The target is a lipoprotein from Aureispira.

Target sequence: MKKIIGSTQQVHWLGLIVTFLFLTSCGGPSASKYAQKLCDCSEAFSKAAIQLRSGTINQATFDQIKKEHDACMGEDNPLEKLADDPEALVQFKAEFLIELEKSCPEVARNMGY

Starting antibody Fv, numbered sequentially along each chain: VH: EVQLQESGAELMKPGASVKISCKATGYSSGLDNAEWIKQRPGHSLEWIGEIRLLTESTYYNEKVKGKVTFTADASSNTAYMQLSSLTSEDSAVYYCARSPPSDTYWGQGTTLTVSS VL: DIELTQSPATLSVTPGDSVSLSCRASQSISNFLHWYQQKSHESPRLLIKYASNLESGIPSRFSGSGSGTDFTLSINSVETEDFGVYFCQQDNSKPLTFGGGTKLDIK

This is the structural model for those sequences.
Amino acid sequence: MKKIIGSTQQVHWLGLIVTFLFLTSCGGPSASKYAQKLCDCSEAFSKAAIQLRSGTINQATFDQIKKEHDACMGEDNPLEKLADDPEALVQFKAEFLIELEKSCPEVARNMGY
Amino acid sequence: EVQLQESGAELMKPGASVKISCKATGYSSGLDNAEWIKQRPGHSLEWIGEIRLLTESTYYNEKVKGKVTFTADASSNTAYMQLSSLTSEDSAVYYCARSPPSDTYWGQGTTLTVSS
Amino acid sequence: DIELTQSPATLSVTPGDSVSLSCRASQSISNFLHWYQQKSHESPRLLIKYASNLESGIPSRFSGSGSGTDFTLSINSVETEDFGVYFCQQDNSKPLTFGGGTKLDIK
């Protein structure tokens, strides 16, 4: 059970953003909190693969950065609480992506959002 | 601890469809891709494509277009691959690999046998 | 698609020998080349990422080198647990592709 590093993905941003901004009252608190958590936990980690490839950091440093990121994020999946509410799940995803781009656009880009 | 659970082995007839699942536990959802890889007996690994669980954005290897469909349920941290119009050439082990950024975990594989 | 050509297809060695396995890409992939080991009835195991970065938990007798189109996996003093198939894989461009593998056999 070991690793492949996957490619980045694109989000079809424009159609979703406009619609969901008018459907929400300043972003739901759990989506905004989760996005802020990703921002807070991931600054070093979002750069780590690039730095490993370029030789700026070694594997031991990379592993430590990943360990700190994983501990900071924890195992909580806030979407589990929304599993039975498809409309709330769609809204959470849209608000999360909007807040992520607003709060930490470099982290968002480096992590493929 | 990260754990991947793929669905169990499948024995199918030609022309049928099958849906293989890949559930991950032990890390935050919404940060990963699911990568799907095929390996026929005695052959190398073939990348089928990927899905980002949060957005359900997909990329398919052109060689499998029309054969496979990826879906995901980020709330259960589960990725799915559906194979349609099965033939004997679809008999293989199918691996899921889950890729939170800068890391990848492999499932144990799902053996699919398509037999007349 | 980027083709990865591995050679030799099979390499027969005695434990204690040192070996080099080749992977050649059909066009430059910079250092976006990764090496895997697969033993019979197991999932692939990552050994080396980005051509030369040894994955945690992998013995130091494994090393990787190369850039661009020509890559080498080296095993210094092969041990009995090293027998199996070795694959290179690129993620420079989609589709992701794997080499055909090199089987490392006991002589």
């Amino acid at each position: 059970m070991k690793k492949i590093i996957g490619s980045t993905q694109q989000v079809h941003w424009l159609g979703l953003i406009v619609t969901f901004l008018f459907l929400t009252s300043c972003g739901g608190p759990s989506a905004s909190k989760y996005a802020q958590k990703l921002c807070d936990c991931s600054e070093a980690f979002s750069k780590a693969a690039i730095q490993l490839r370029s030789g700026t950091i070694n594997q031991a440093t990379f592993d430590q950065i990943k360990k700190e990121h994983d501990a900071c994020m924890g195992e909580d999946n806030p979407l589990e609480k929304l599993a039975d509410d498809p409309e709330a799940l769609v809204q959470f995803k849209a608000e999360f992506l909007i807040e992520l781009e607003k709060s930490c656009p470099e982290v968002a880009r480096n992590m493929g959002y | 601890e990260v754990q991947l659970q793929e669905s169990g082995a499948e024995l199918m007839k030609p022309g049928a469809s099958v849906k293989i699942s890949c559930k991950a536990t032990g890390y935050s959802s919404g940060l990963d891709n699911a990568e799907w890889i095929k390996q026929r007996p005695g052959h190398s690994l073939e990348w089928i494509g990927e899905i980002r669980l949060l957005t359900e954005s997909t990329y398919y290897n052109e060689k499998v277009k029309g054969k496979v469909t990826f879906t995901a349920d980020a709330s259960s941290n589960t990725a799915y691959m559906q194979l349609s119009s099965l033939t004997s050439e679809d008999s293989a082990v199918y691996y899921c690999a889950r890729s939170p950024p800068s890391d990848t975990y492999w499932g144990q594989g799902t053996t699919l046998t398509v037999s007349s | 698609d980027i083709e990865l050509t591995q050679s030799p297809a099979t390499l027969s060695v005695t434990p204690g020998d040192s070996v080099s396995l080749s992977c050649r890409a059909s066009q430059s992939i910079s250092n976006f080349l990764h090496w895997y080991q697969q033993k019979s009835h197991e999932s692939p195991r990552l050994l080396i990422k980005y051509a030369s970065n040894l994955e945690s938990g992998i013995p130091s007798r494994f090393s990787g080198s190369g850039s661009g189109t020509d890559f080498t996996l080296s095993i210094n003093s092969v041990e009995t647990e090293d027998f199996g198939v070795y694959f290179c894989q690129q993620d420079n461009s989609k589709p992701l592709t794997f080499g055909g593998g090199t089987k490392l056999d006991i002589k």

All structures and outcomes here are a model's predictions, plausible but not confirmed by measurement.

## Design 1

Problem: With the starting antibody as the baseline, what do heavy-chain Y27T and light-chain D91E do?

Solution: Predicted binding is greatly reduced. Heavy-chain Y27 in CDR-H1 only grazes target G74 and E75, and light-chain D91 in CDR-L3 has no steady partner. The variant has no reliable pose, and these sparse contacts do not explain the loss.

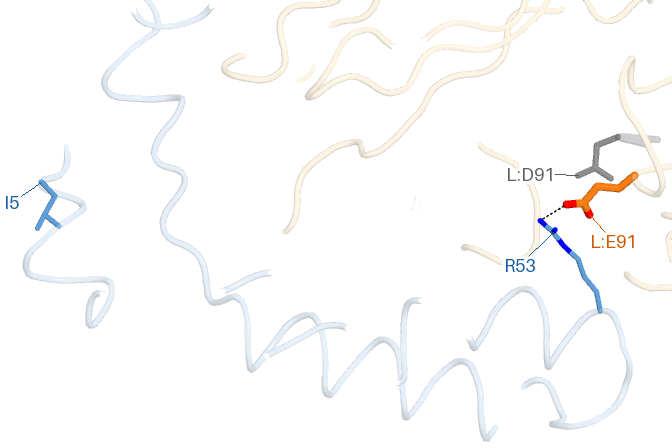
Light-chain D91E, old side chain gray and new orange, with target I5 and R53 in blue. In every panel, a dashed line is a polar contact in that particular model; only those that persist from model to model count as bonds in the text.

## Design 2

Problem: How does heavy-chain G26N in CDR-H1 fare?

Solution: Predicted binding is essentially unchanged, so the baseline stays. Either residue merely brushes target E75. The pose shifts, parting heavy-chain S29 from target N77 and heavy-chain P101 from target M111, which suggests those contacts are dispensable.

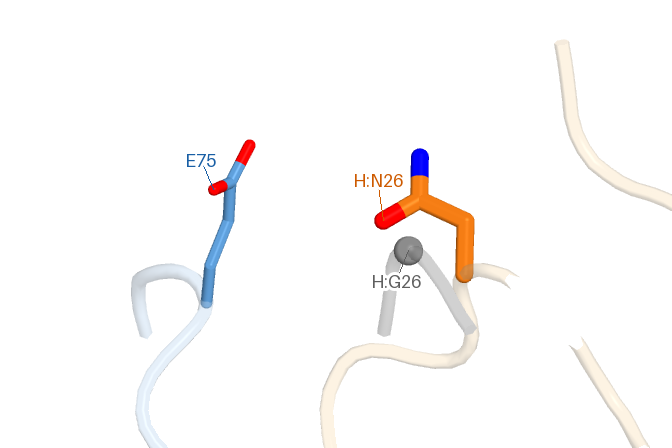
Heavy-chain G26N with target E75.

## Design 3

Problem: What follows from heavy-chain L31W, N33W and R52L?

Solution: The design ranks lower. In the baseline, L31 in CDR-H1 rests against target L38 and Y113, R52 in CDR-H2 hydrogen-bonds to the backbone of target M111 and G112, and N33 has no steady contact. Leucine's side chain cannot make those bonds, but the new pose is uncertain and no change is isolated.

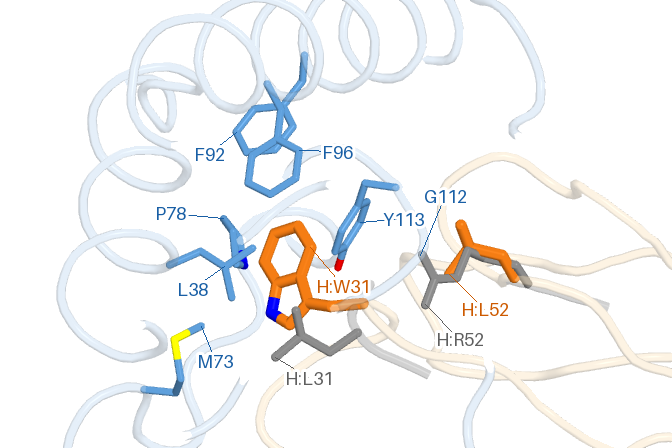
Heavy-chain L31W and R52L with target L38, F96, G112 and Y113.

## Design 4

Problem: What happens with heavy-chain S28D and L31F, both in CDR-H1?

Solution: Computed binding goes down sharply. The changes replace a serine bonded to the backbone of target G74 and enlarge the side chain against target L38 and Y113. Without a dependable pose, the cause stays open.

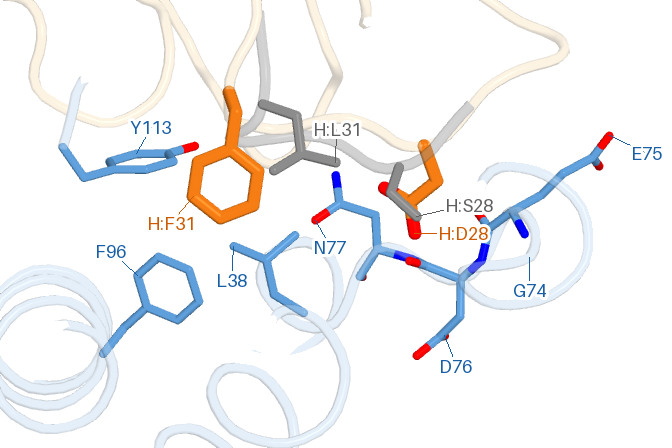
Heavy-chain L31F and S28D, overlaid on the baseline pose, with target L38, G74 and Y113.

## Design 5

Problem: How do heavy-chain S57R and S102K perform with light-chain K49T?

Solution: Predicted binding is reduced, and the pose is unresolved. Heavy-chain S102 in CDR-H3 originally lies against target F45 and F62, light-chain framework K49 meets target L52, and heavy-chain S57 has no steady partner. A charge may suit that aromatic patch poorly, though any of the changes could be responsible.

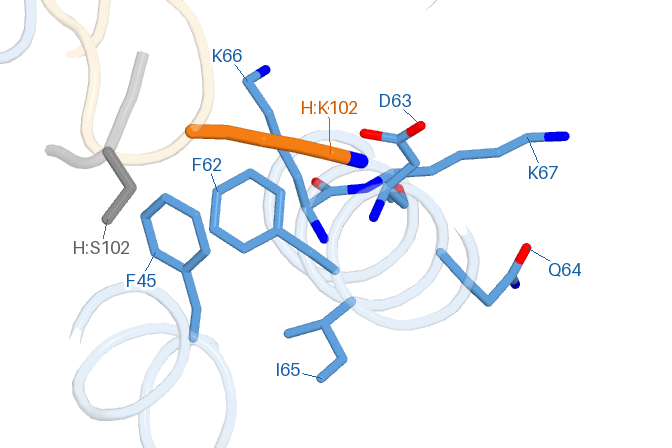
Heavy-chain S102K, overlaid on the baseline pose, with target F45, F62 and K66.

## Design 6

Problem: What is the effect of heavy-chain L31I, L54Y and Y105F?

Solution: The antibody is predicted to bind more weakly and cannot be placed reliably. Both baseline leucines touch target Y113, with L54 in CDR-H2 also meeting target K93, F96 and L97. Y105F removes a hydroxyl, presumably costing its hydrogen bond to target K66, but the effects cannot be separated.

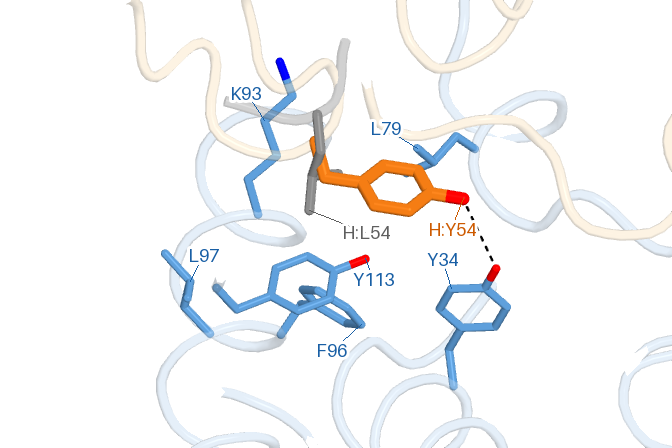
Heavy-chain L54Y with target K93, F96, L97 and Y113.

## Design 7

Problem: Where does a design with heavy-chain S29Q and T55R rank?

Solution: It ranks lower. In the baseline, S29 hydrogen-bonds to target N77, while T55 in CDR-H2 skims target L97. Longer side chains may fit poorly, although there is no trustworthy pose to check.

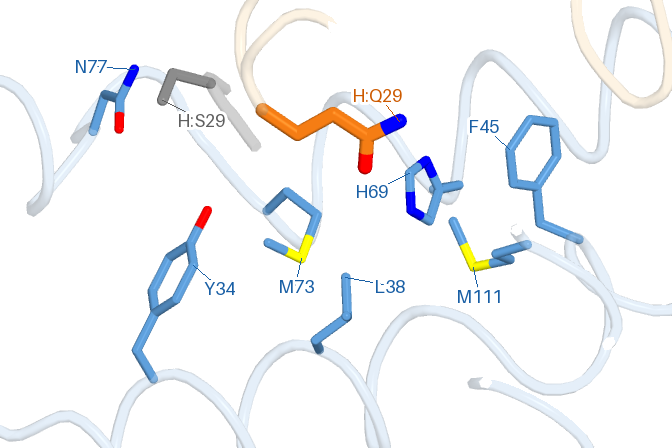
Heavy-chain S29Q with target Y34, M73 and N77.

## Design 8

Problem: What does light-chain N53F in CDR-L2 do alone?

Solution: Computed binding falls steeply, leaving no clear pose. The original asparagine sits against target L52. A hydrophobic neighbour might seem to invite phenylalanine, but the ring may be too bulky, or the loop may need the polar amide.

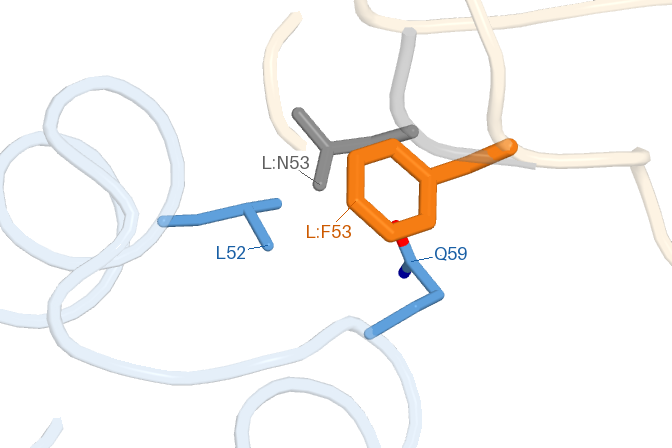
Light-chain N53F with target L52 and Q59.

## Design 9

Problem: What comes of heavy-chain S29G, N33D and L54M?

Solution: The design ranks far lower. Glycine removes the side chain contacting target N77, aspartate adds charge at a noncontacting position, and flexible methionine replaces leucine beside target F96 and L97. With the pose uncertain, none can be singled out.

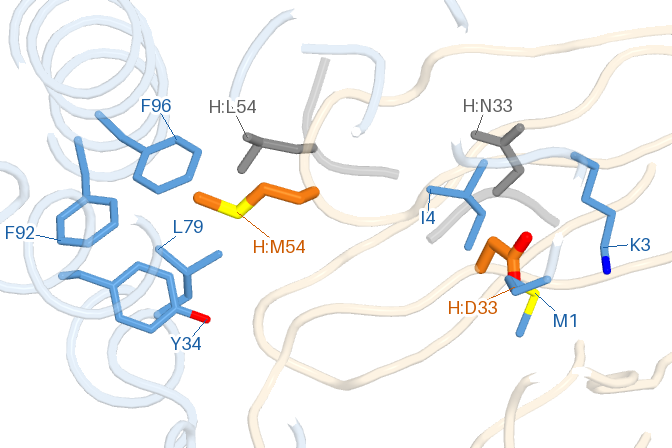
Heavy-chain L54M and N33D with target Y34, L79, F92 and F96.

## Design 10

Problem: How do heavy-chain E50W and T104I fare with light-chain S56A?

Solution: Predicted binding is much reduced, with no settled pose. Alanine lacks the hydroxyl of light-chain S56, which hydrogen-bonds to target D63. Neither original heavy-chain residue steadily touches the target, so any effect there may be indirect.

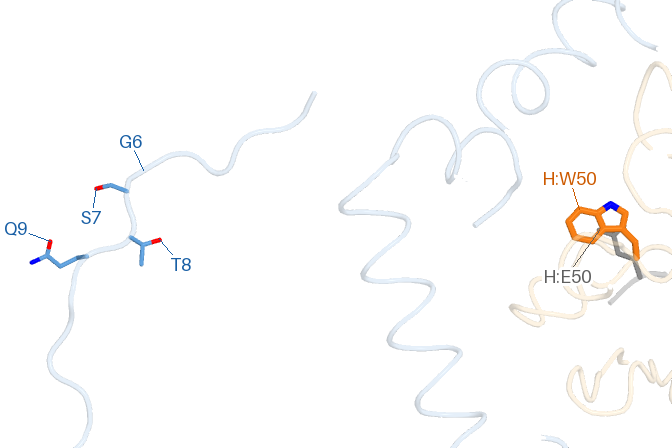
Heavy-chain E50W with target G6, S7, T8 and Q9.

## Design 11

Problem: What does heavy-chain L54F do alone?

Solution: Predicted binding is improved, and this becomes the baseline. Phenylalanine keeps leucine's backbone hydrogen bond to target K93 and its packing against K93, F96, L97 and Y113, while also reaching target L79. The ring probably fills this largely hydrophobic site better. Heavy-chain S29 loses its contacts with target N77.

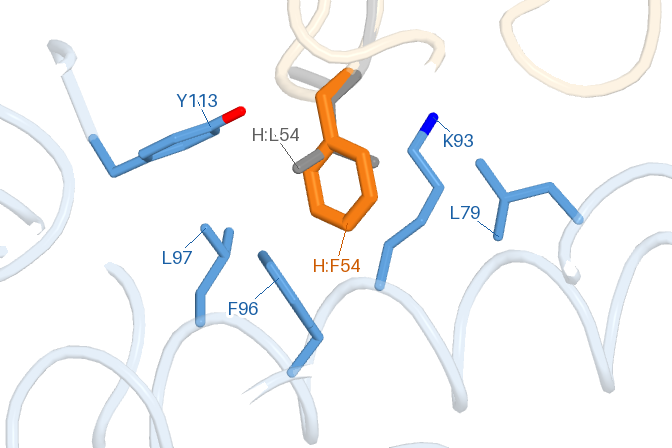
Heavy-chain L54F with target L79, K93, F96, L97 and Y113.

## Design 12

Problem: What happens with heavy-chain G30A in CDR-H1 and T104S in CDR-H3?

Solution: Computed binding goes up sharply, and both changes join the baseline. Unlike glycine, A30 lightly touches target N77 and L79, while position 104 still has no steady contact. The pose shifts: heavy-chain L31 gains target Y34, heavy-chain framework N77 hydrogen-bonds to target N77, and light-chain S56 loses its bond to target D63. Alanine may stiffen its loop, though this pair alone cannot establish that.

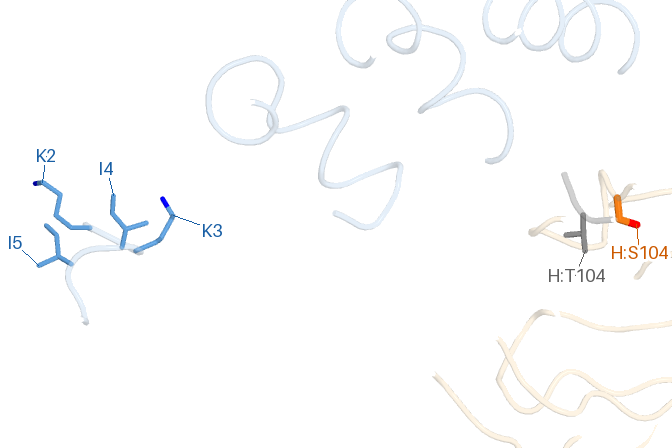
Heavy-chain T104S with target K2, K3, I4 and I5.

## Design 13

Problem: How does this baseline respond to heavy-chain S28D, L31F and P101F?

Solution: The design is predicted to bind more tightly, and all three changes carry forward. D28 keeps the hydrogen bond that serine now makes to target Y34, and trades packing against target M73 for D76 and N77. F31 retains target Y34, L38, F96 and Y113 but loses a backbone hydrogen bond to Y113. F101 in CDR-H3 reaches target F45, S46 and M111, where proline no longer has steady contact.

Heavy-chain E56 also gains a salt bridge to target K93, and heavy-chain N77 a hydrogen bond to target E80. Since S28D and L31F rank far lower in Design 4, their effect probably depends on F101 or the intervening changes.

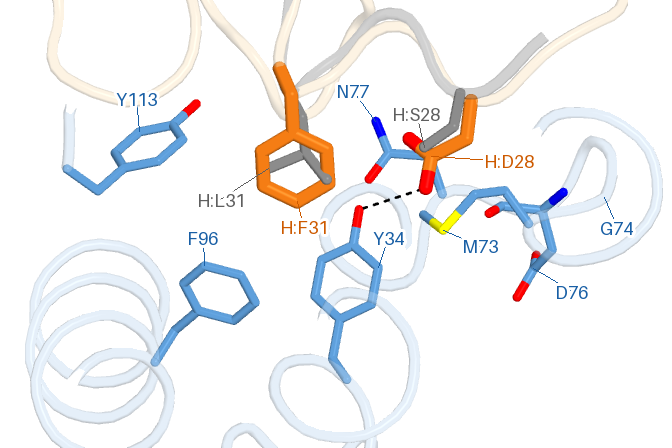
Heavy-chain L31F and S28D with target Y34, D76, N77, F96 and Y113.

## Design 14

Problem: What results from heavy-chain D28N, R52L and F101I?

Solution: The design ranks far lower. N28 keeps aspartate's contacts and adds a bond to the backbone of target D76. However, heavy-chain L52 loses arginine's bond to target M111 and only grazes G112 and Y113, while I101 loses the ring's packing. The salt bridge to target K93 also disappears, as does packing against target L38 and L89. These losses apparently outweigh regained hydrogen bonds to target Y113 and D63.

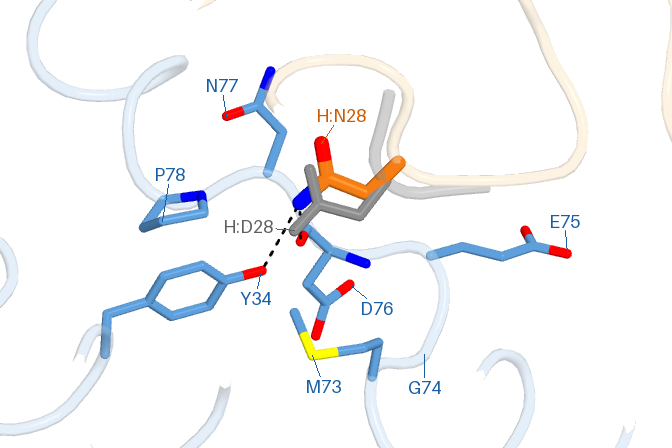
Heavy-chain D28N with target Y34, D76 and N77.

## Design 15

Problem: What is the effect of heavy-chain A30G?

Solution: Computed binding drops steeply, and the pose becomes uncertain. Alanine only brushes target Y34, N77 and L79, so its methyl group may matter more for loop shape than for packing. This isolated reversal supports a role for G30A in Design 12.

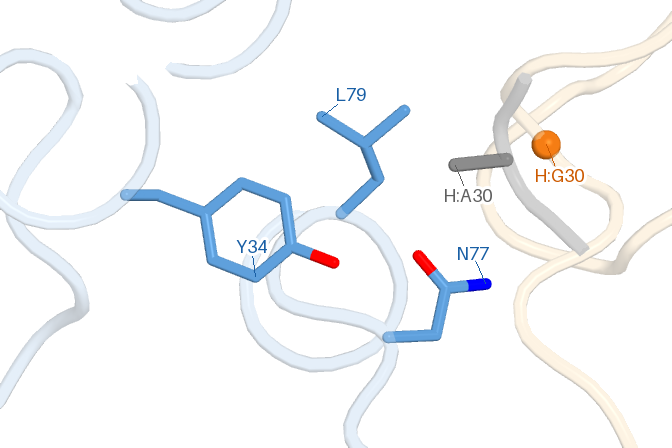
Heavy-chain A30G with target Y34, N77 and L79.

## Design 16

Problem: How do heavy-chain L53D and S102W perform with light-chain S56Y?

Solution: Predicted binding is greatly reduced, with no reliable placement. In the baseline, heavy-chain L53 skims target K93, light-chain S56 skims target D63, and heavy-chain S102 has no steady partner. Such faint contacts leave the drop unexplained.

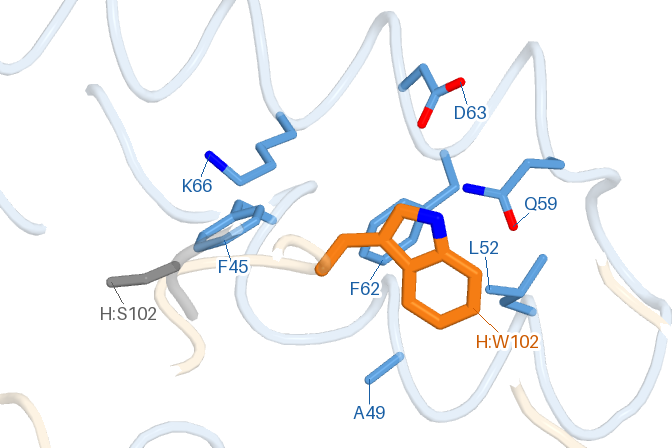
Heavy-chain S102W, overlaid on the baseline pose, with target F45, F62 and K66.

## Design 17

Problem: What do heavy-chain Y27D and F54L do alongside light-chain F32Y?

Solution: The antibody is predicted to bind far more weakly, and its pose is unresolved. F54L removes the ring reaching target L79, undoing Design 11, and probably contributes. Replacing heavy-chain Y27 near target E75, or light-chain F32 against target R53, may also matter.

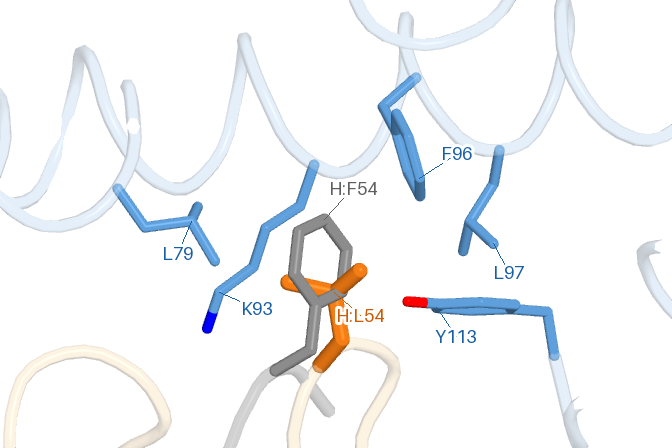
Heavy-chain F54L with target L79, K93, F96, L97 and Y113.

## What the predictions favor

Design 13 is the best overall and ranks far above the start, carrying heavy-chain S28D, G30A, L31F, L54F, P101F and T104S.

Final sequence: VH: EVQLQESGAELMKPGASVKISCKATGYDSAFDNAEWIKQRPGHSLEWIGEIRLFTESTYYNEKVKGKVTFTADASSNTAYMQLSSLTSEDSAVYYCARSPFSDSYWGQGTTLTVSS VL: DIELTQSPATLSVTPGDSVSLSCRASQSISNFLHWYQQKSHESPRLLIKYASNLESGIPSRFSGSGSGTDFTLSINSVETEDFGVYFCQQDNSKPLTFGGGTKLDIK

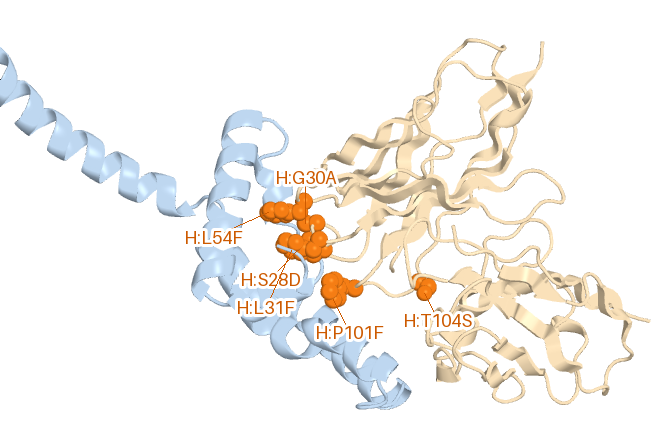
The final complex, with the target pale blue, the binder pale orange and side chains differing from the start as orange spheres.

The predictions favor aromatic heavy-chain residues on the target's hydrophobic surfaces: F54 against L79, F96, L97 and Y113, F31 against Y34, L38, F96 and Y113, and F101 against F45 and M111. They also favor alanine over glycine at heavy-chain position 30. Of the retained changes, only F54 and A30 are tested individually.

Polar heavy-chain residues complete this surface, with D28 bonding to target Y34, R52 to the backbone of target M111, E56 to target K93, and framework N77 to target N77 and E80. Light-chain N31, F32, K49, Y50 and N53 cover target L52 and R53.

The clearest things to avoid are glycine at heavy-chain 30 and phenylalanine at light-chain 53. Leucine at heavy-chain 52 and large side chains at heavy-chain 102 also look unfavorable, though that evidence comes only from combined changes.